# Fitting a minibinder to a Rhizobium DUF4174 protein

This site on the DUF4174 domain-containing protein from Rhizobium mixes greasy side chains with charged ones, largely on helices and loops. A binder must cover the nonpolar surface without stranding polar groups away from water or a partner.

Target sequence: MYFASKWIMATMTVLGTATMAHSTADQLSQFRWNHRILVIFSDRSDDANYVQQMGALKGTQESVAERDMLIISVVADLAAIIDKPQLKLDAYSLRKRFGAEGRGFRAVLIGKDGGAKLSSNRPITPAELFSTIDAMPMRQSEMR

Starting minibinder: MSDKNLTPRERLMKMIRMILAALIEAYNLPEVSTDAEMLENFKELLKDPQMREDAKEVAKPIQF

A model of the two together, with the target as the first chain:
Amino acid sequence: MYFASKWIMATMTVLGTATMAHSTADQLSQFRWNHRILVIFSDRSDDANYVQQMGALKGTQESVAERDMLIISVVADLAAIIDKPQLKLDAYSLRKRFGAEGRGFRAVLIGKDGGAKLSSNRPITPAELFSTIDAMPMRQSEMR
Amino acid sequence: MSDKNLTPRERLMKMIRMILAALIEAYNLPEVSTDAEMLENFKELLKDPQMREDAKEVAKPIQF
């Protein structure tokens, strides 16, 4: 009885927020439950934060792949998945969804559940990126 | 380490753990640590229609 009551109360508490998260049909829904996504927004490819973020990710390809990550670059009006440039993405829709219409640098980590887990106006280090992912329940289940 | 040596029951339990981890992550639910807690919580969570739909999506095999 106590175990079921504890979980039932928690479920009732989050009911409204959960419904909203699952009603969105967008271009990233095809990746939900299968990929984590780092979306990097910038005005220009020579932006100092953008260059720093992309440079920090150099040499991390195995760690990125191990965690089922995709890296999406949104520079000006062009959005692309770094390792899958053939897949078309719409920059305007991504900026609107993540509140990045303001044009400055932003990096957003999206979990496999589709929720934003980190958002920063500065580059996210690989150490912070991977440690945040490795603490997630789905990541821990994958490593078991 | 290798999934190919798992019994059917072990594969089922692994799938249930994966689904439960996904629901815990998506809904900010308390972590569980025992097989008994896991199965009981799994049954209770699937009474919610939205969680049932998410569980189906997580468990949906990529057709090979």
């Amino acid at each position: 009885m106590y175990f079921a009551s504890k979980w039932i109360m928690a479920t009732m508490t989050v009911l409204g927020t959960a419904t909203m998260a699952h009603s969105t049909a967008d271009q990233l829904s095809q990746f939900r439950w299968n990929h984590r996504i780092l979306v990097i927004f910038s005005d220009r490819s020579d932006d100092a934060n953008y260059v720093q973020q992309m440079g920090a990710l150099k040499g991390t390809q195995e760690s990125v792949a191990e965690r089922d990550m995709l890296i999406i670059s949104v520079v000006a009006d062009l959005a692309a998945i770094i390792d899958k440039p053939q897949l078309k993405l719409d920059a305007y829709s991504l900026r609107k969804r993540f509140g990045a219409e303001g044009r400055g640098f932003r990096a957003v980590l999206i979990g496999k559940d589709g929720g934003a887990k980190l958002s920063s106006n500065r580059p996210i280090t690989p150490a912070e990126l991977f440690s945040t992912i490795d603490a997630m329940p789905m990541r821990q289940s994958e490593m078991r | 380490m290798s999934d190919k040596n798992l019994t059917p029951r072990e594969r089922l339990m692994k799938m249930i753990r994966m689904i439960l981890a996904a629901l815990i992550e998506a809904y900010n639910l308390p972590e569980v640590s025992t097989d008994a807690e896991m199965l009981e919580n799994f049954k209770e969570l699937l009474k919610d229609p939205q969680m049932r739909e998410d569980a189906k999506e997580v468990a949906k095999p990529i057709q090979f």

All structures and binding outcomes here are computed estimates, and none has been measured. Each mutant carries one mutation in the running best, initially the starting minibinder.

## The first and third helices

Problem: Binder Met18, in the first helix, only grazes target Ser141. Would p.Met18Tyr be an upgrade for binding?

Solution: Yes, a predicted upgrade. Tyr18 hydrogen-bonds to target Lys112 and Glu142 and rests against Met138, Ser141 and Glu142. Its ring probably fills unused space while its hydroxyl reaches polar partners. The mutation is carried forward.

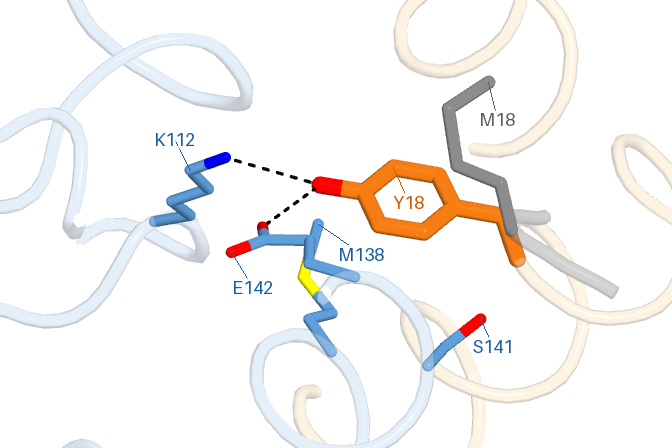
The p.Met18Tyr site, with the old side chain gray, the new one orange, and target Lys112, Met138, Ser141 and Glu142 blue. Dashes in these pictures mark polar contacts in a single prediction; only those that persist from model to model count as bonds in the text.

Problem: Binder Val58, in the third helix, leans on target Trp33. What does p.Val58Tyr do to the interaction?

Solution: It greatly loosens the modelled interaction. Tyr58 touches target Trp33 and Met138, but the binder moves, and its Tyr18 loses the Met138 contact and the Glu142 hydrogen bond. The added ring seems too bulky.

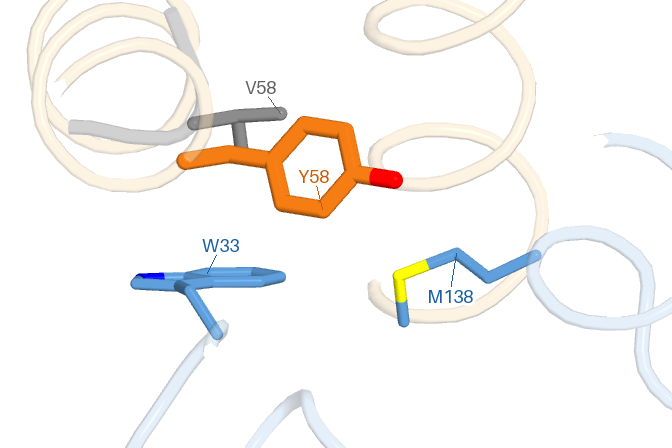
Mutation p.Val58Tyr beside target Trp33 and Met138, with the old binder overlaid on the new pose.

Problem: Binder Ile24, in the first helix, contacts target Trp7 and Pro137. What affinity change is expected for p.Ile24Pro?

Solution: A large predicted decrease, with no reliable placement of the binder. Proline lacks a backbone amide hydrogen and probably disrupts the helix.

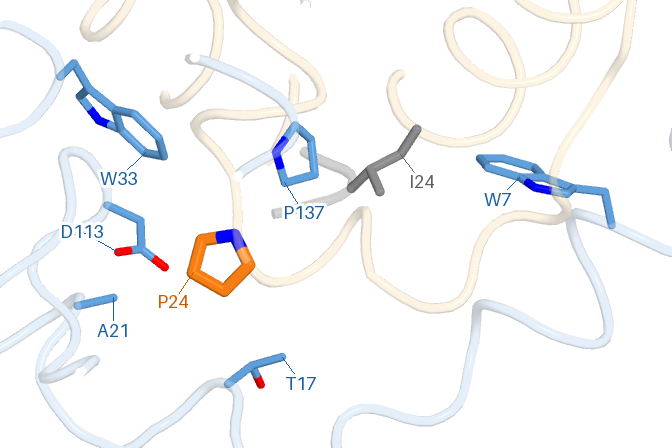
The p.Ile24Pro mutant overlaid on the earlier pose, near target residues including Trp7, Trp33 and Pro137.

Problem: Binder Ala21, in the first helix, nestles against target Pro137 and Met138. Following p.Ala21Tyr, how does binding compare with the running best?

Solution: The mutant is predicted to bind worse. Tyr21 keeps target Pro137 but trades Met138 for Ser141, suggesting that a ring cannot fit where the methyl group sits.

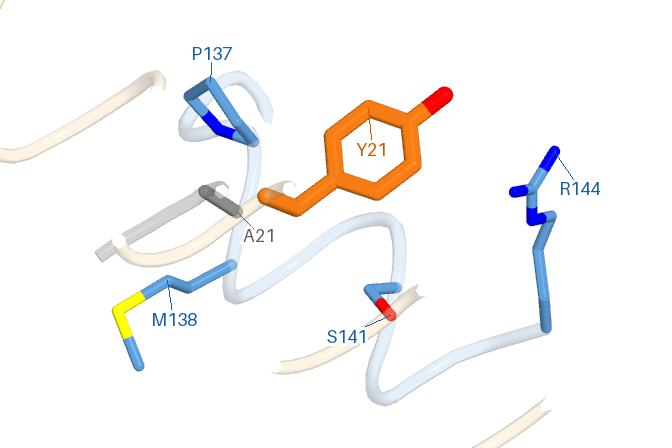
Mutation p.Ala21Tyr with target Pro137, Met138, Ser141 and Arg144.

Problem: Binder Leu20, in the first helix, brushes target Trp7. What is the expected binding outcome of p.Leu20His?

Solution: Improved binding is predicted. His20 has no lasting target contact, and the binder resettles with its Arg17 near the similarly charged target Arg144. These contacts do not explain the gain. The running best now carries Tyr18 and His20.

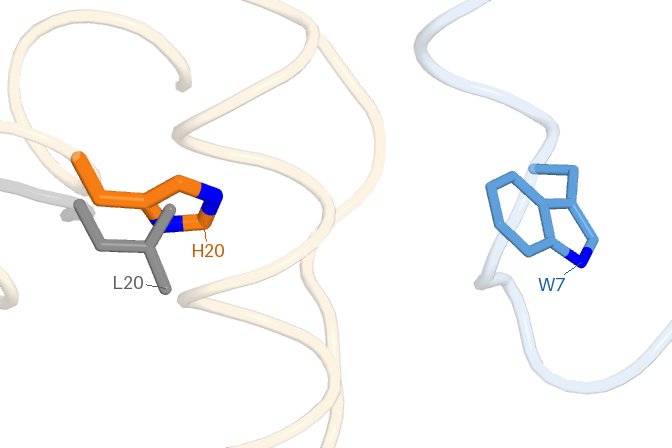
Mutation p.Leu20His with target Trp7.

Problem: Binder Tyr18 hydrogen-bonds to target Lys112 and Glu142 and lies against Met138. Would p.Tyr18Ile be an upgrade?

Solution: No, a large predicted downgrade. Ile18 only skims target Met138 and Ser141, and binder Ala26 leaves target Trp33 as the binder moves. Isoleucine probably lacks both the reach and the polar tip this position favors.

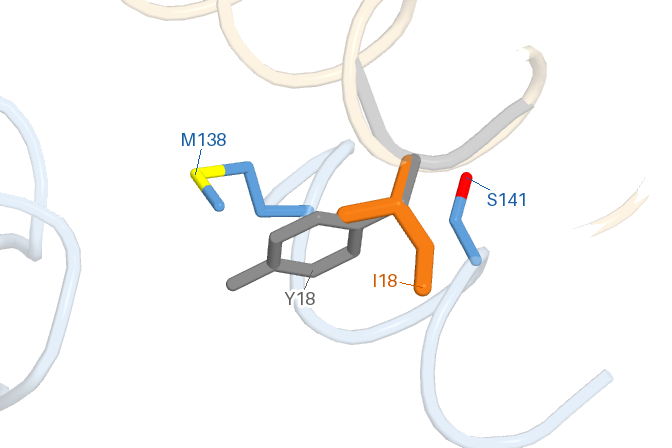
Mutation p.Tyr18Ile beside target Met138 and Ser141, with the old binder overlaid on the new pose.

Problem: Binder Glu57, in the third helix, lightly contacts target Trp33. What does p.Glu57Lys do to the interaction?

Solution: Nothing notable; the predicted interaction holds. Lys57 lies near positively charged target Arg32, and binder Ala26 slips off target Trp33. Water may soften the repulsion. The running best keeps Glu57.

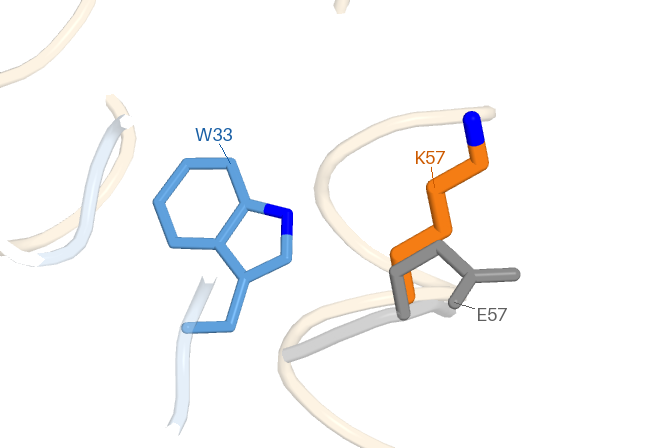
Mutation p.Glu57Lys with target Trp33.

Problem: Binder Ala26, in the first helix, sits against target Trp33 and Asp113. What affinity change is expected for p.Ala26Met?

Solution: A decrease is computed. Met26 keeps both partners, but the binder repositions and its Asp54 loses target Trp33. The longer side chain may crowd this region.

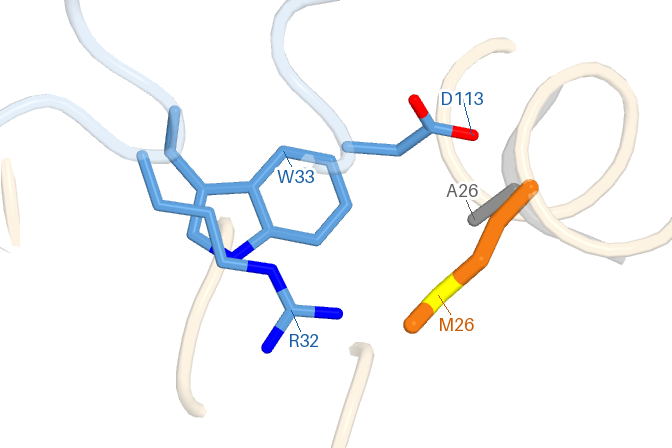
Mutation p.Ala26Met with target Arg32, Trp33 and Asp113.

## The second helix

Problem: Binder Phe42 has no consistent target partner. Following p.Phe42Met, how does binding compare with the running best?

Solution: Predicted binding is comparable. Met42 also lacks a partner, although binder Arg17 drifts away from target Arg144. The position appears peripheral to binding, and Phe42 stays.

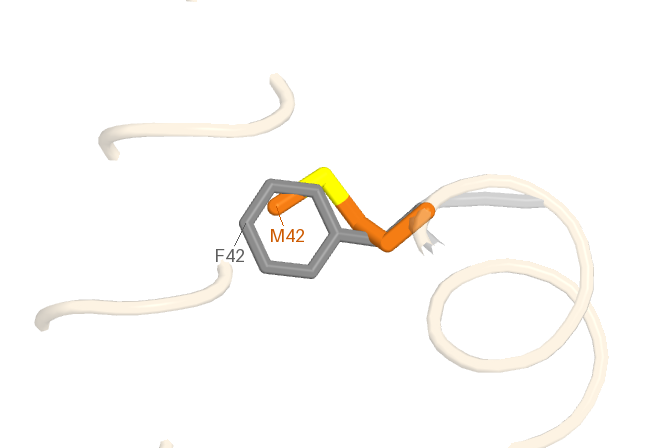
Mutation p.Phe42Met, with the old binder overlaid on the new pose and no target residue near enough to draw.

Problem: Binder Glu40 makes no persistent target contact. What is the expected binding outcome of p.Glu40Asp?

Solution: Binding is expected to be about unchanged, although the binder adopts a different pose. Asp40 keeps the charge and likewise finds no partner, which may explain the tolerance. The mutation is not kept.

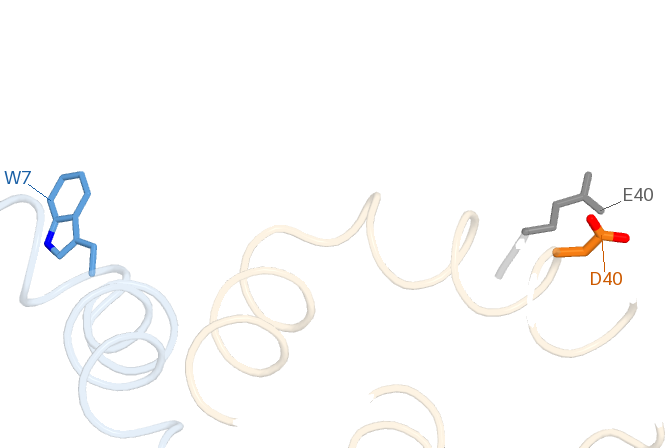
Mutation p.Glu40Asp with target Trp7.

## The contact face of the first helix

Problem: In the running best, binder Ile24 rests on target Pro137. Would p.Ile24Leu be an upgrade?

Solution: No, the prediction is more of a wash. Leu24 still meets target Pro137, though binder Ala26 loses target Trp33. A similarly sized, helix-compatible hydrophobic residue apparently suffices. Ile24 stays.

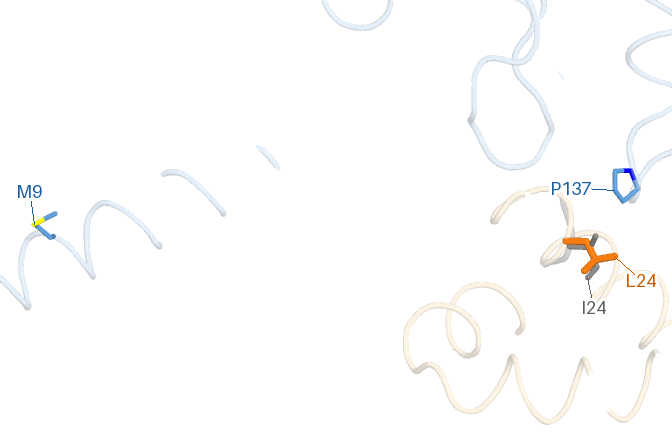
Mutation p.Ile24Leu with target Met9 and Pro137.

Problem: Binder Glu25 lies along target Met136, Pro137 and Met138 and hydrogen-bonds to the Met138 backbone, close to negatively charged target Asp113. What does p.Glu25Asp do to the interaction?

Solution: It sharply loosens the predicted interaction. Asp25 keeps that hydrogen bond and adds one from its own backbone to target Lys117, but loses Met136. Binder Glu31 reaches target Pro137, while binder Ala26 leaves target Trp33. The shorter side chain may pull the binder into a poorer fit.

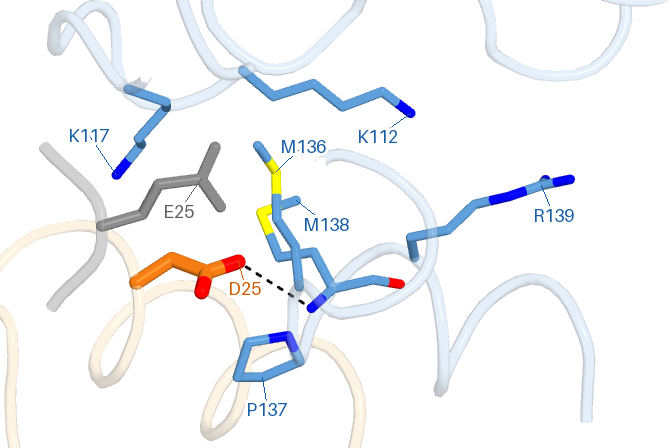
Mutation p.Glu25Asp with target Lys112, Lys117, Met136, Pro137, Met138 and Arg139.

Problem: Binder Tyr18 links target Lys112 and Glu142 through hydrogen bonds and touches Met138. What affinity change is expected for p.Tyr18Arg?

Solution: None to speak of is predicted. In an adjusted pose, Arg18 instead hydrogen-bonds to the backbone of target Trp33. Length plus a hydrogen-bonding tip may be what separates tyrosine and arginine from methionine and isoleucine. Tyr18 stays.

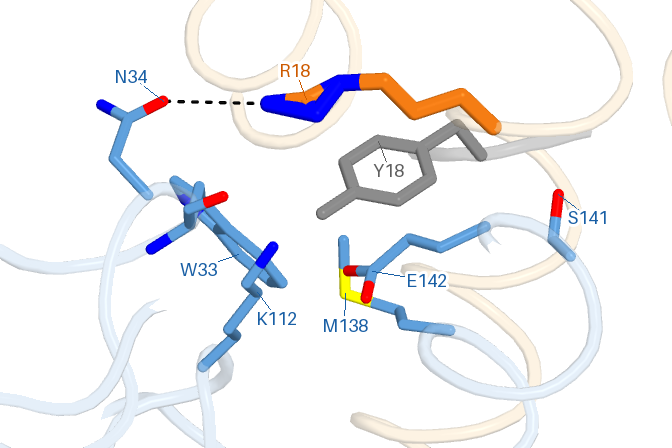
Mutation p.Tyr18Arg with target Trp33, Asn34, Lys112, Met138, Ser141 and Glu142.

## The second and third helices

Problem: Binder Leu45, in the second helix, just reaches target Met9. Following p.Leu45Asp, how does binding compare with the running best?

Solution: The mutant is modelled to bind comparably. Asp45 holds no regular target contact, and binder Ala26 parts from target Trp33. The leucine's glancing touch probably contributes little. The running best is unchanged.

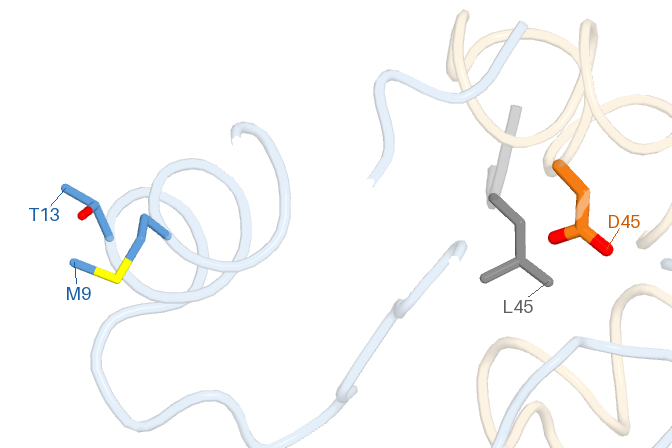
Mutation p.Leu45Asp with target Met9 and Thr13.

Problem: Binder Glu40, in the second helix, lacks a stable target partner. What is the expected binding outcome of p.Glu40Arg?

Solution: Essentially unchanged binding is predicted. Arg40 is also unpartnered, so charge here seems to matter little. Glu40 stays.

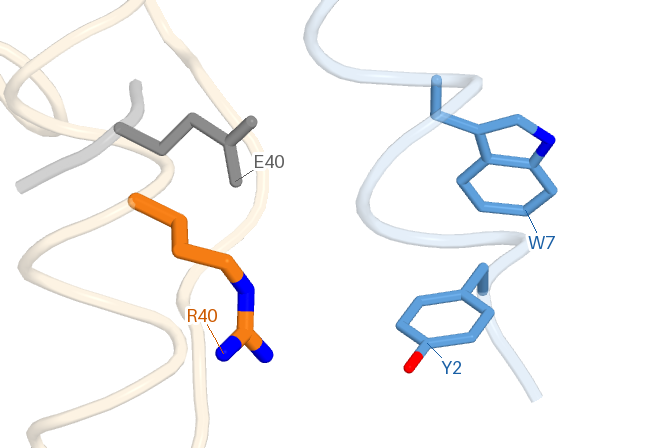
Mutation p.Glu40Arg with target Tyr2 and Trp7.

Problem: Binder Val58 meets target Trp33 from the third helix. Would p.Val58Pro be an upgrade?

Solution: No, a steep predicted downgrade, and no trustworthy bound arrangement emerges. Although close to valine in size, proline probably distorts the helix facing target Trp33.

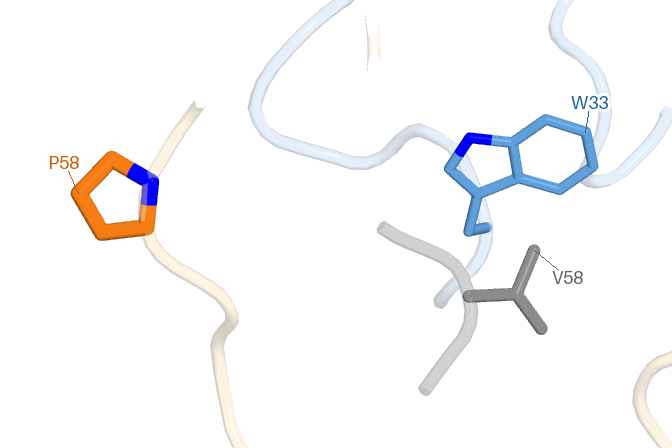
The p.Val58Pro mutant overlaid on the earlier pose, with target Trp33.

## The whole interface

The best design of the series combines p.Met18Tyr and p.Leu20His and is predicted to bind far better than the start.

Final minibinder: MSDKNLTPRERLMKMIRYIHAALIEAYNLPEVSTDAEMLENFKELLKDPQMREDAKEVAKPIQF

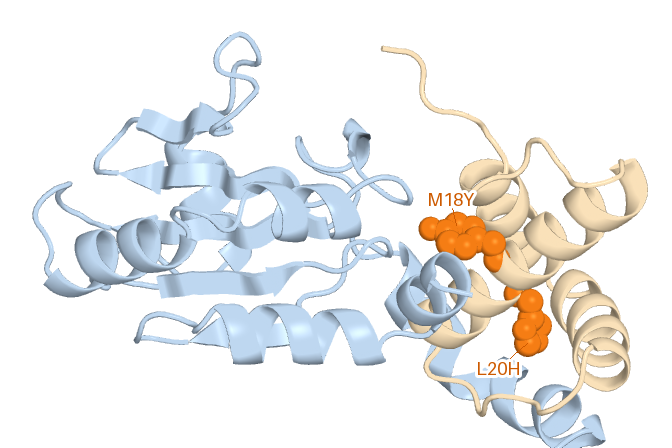
The final complex, with the target pale blue, the binder pale orange, and the mutated binder side chains Tyr18 and His20 as orange spheres.

The predictions favor a binder whose first helix covers target Pro137 and Met138 and shares target Trp33 with the third helix. Alanine suits binder positions 21 and 26, where the larger residues tried fare worse. Binder Ala22 and Asp54 also contact target Trp33 but are untested.

Binder position 18 favors a long hydrogen-bonding side chain, tyrosine or arginine. Position 24 accepts isoleucine or leucine, position 25 prefers glutamate's reach to aspartate's, and position 58 suits compact valine. Histidine is favored over leucine at 20, for unclear reasons.

The mutations tried at binder positions 40, 42, 45 and 57 leave predicted binding about the same. The predictions argue against added bulk at 21, 26 and 58, short side chains at 18 and 25, and proline at helical positions 24 and 58.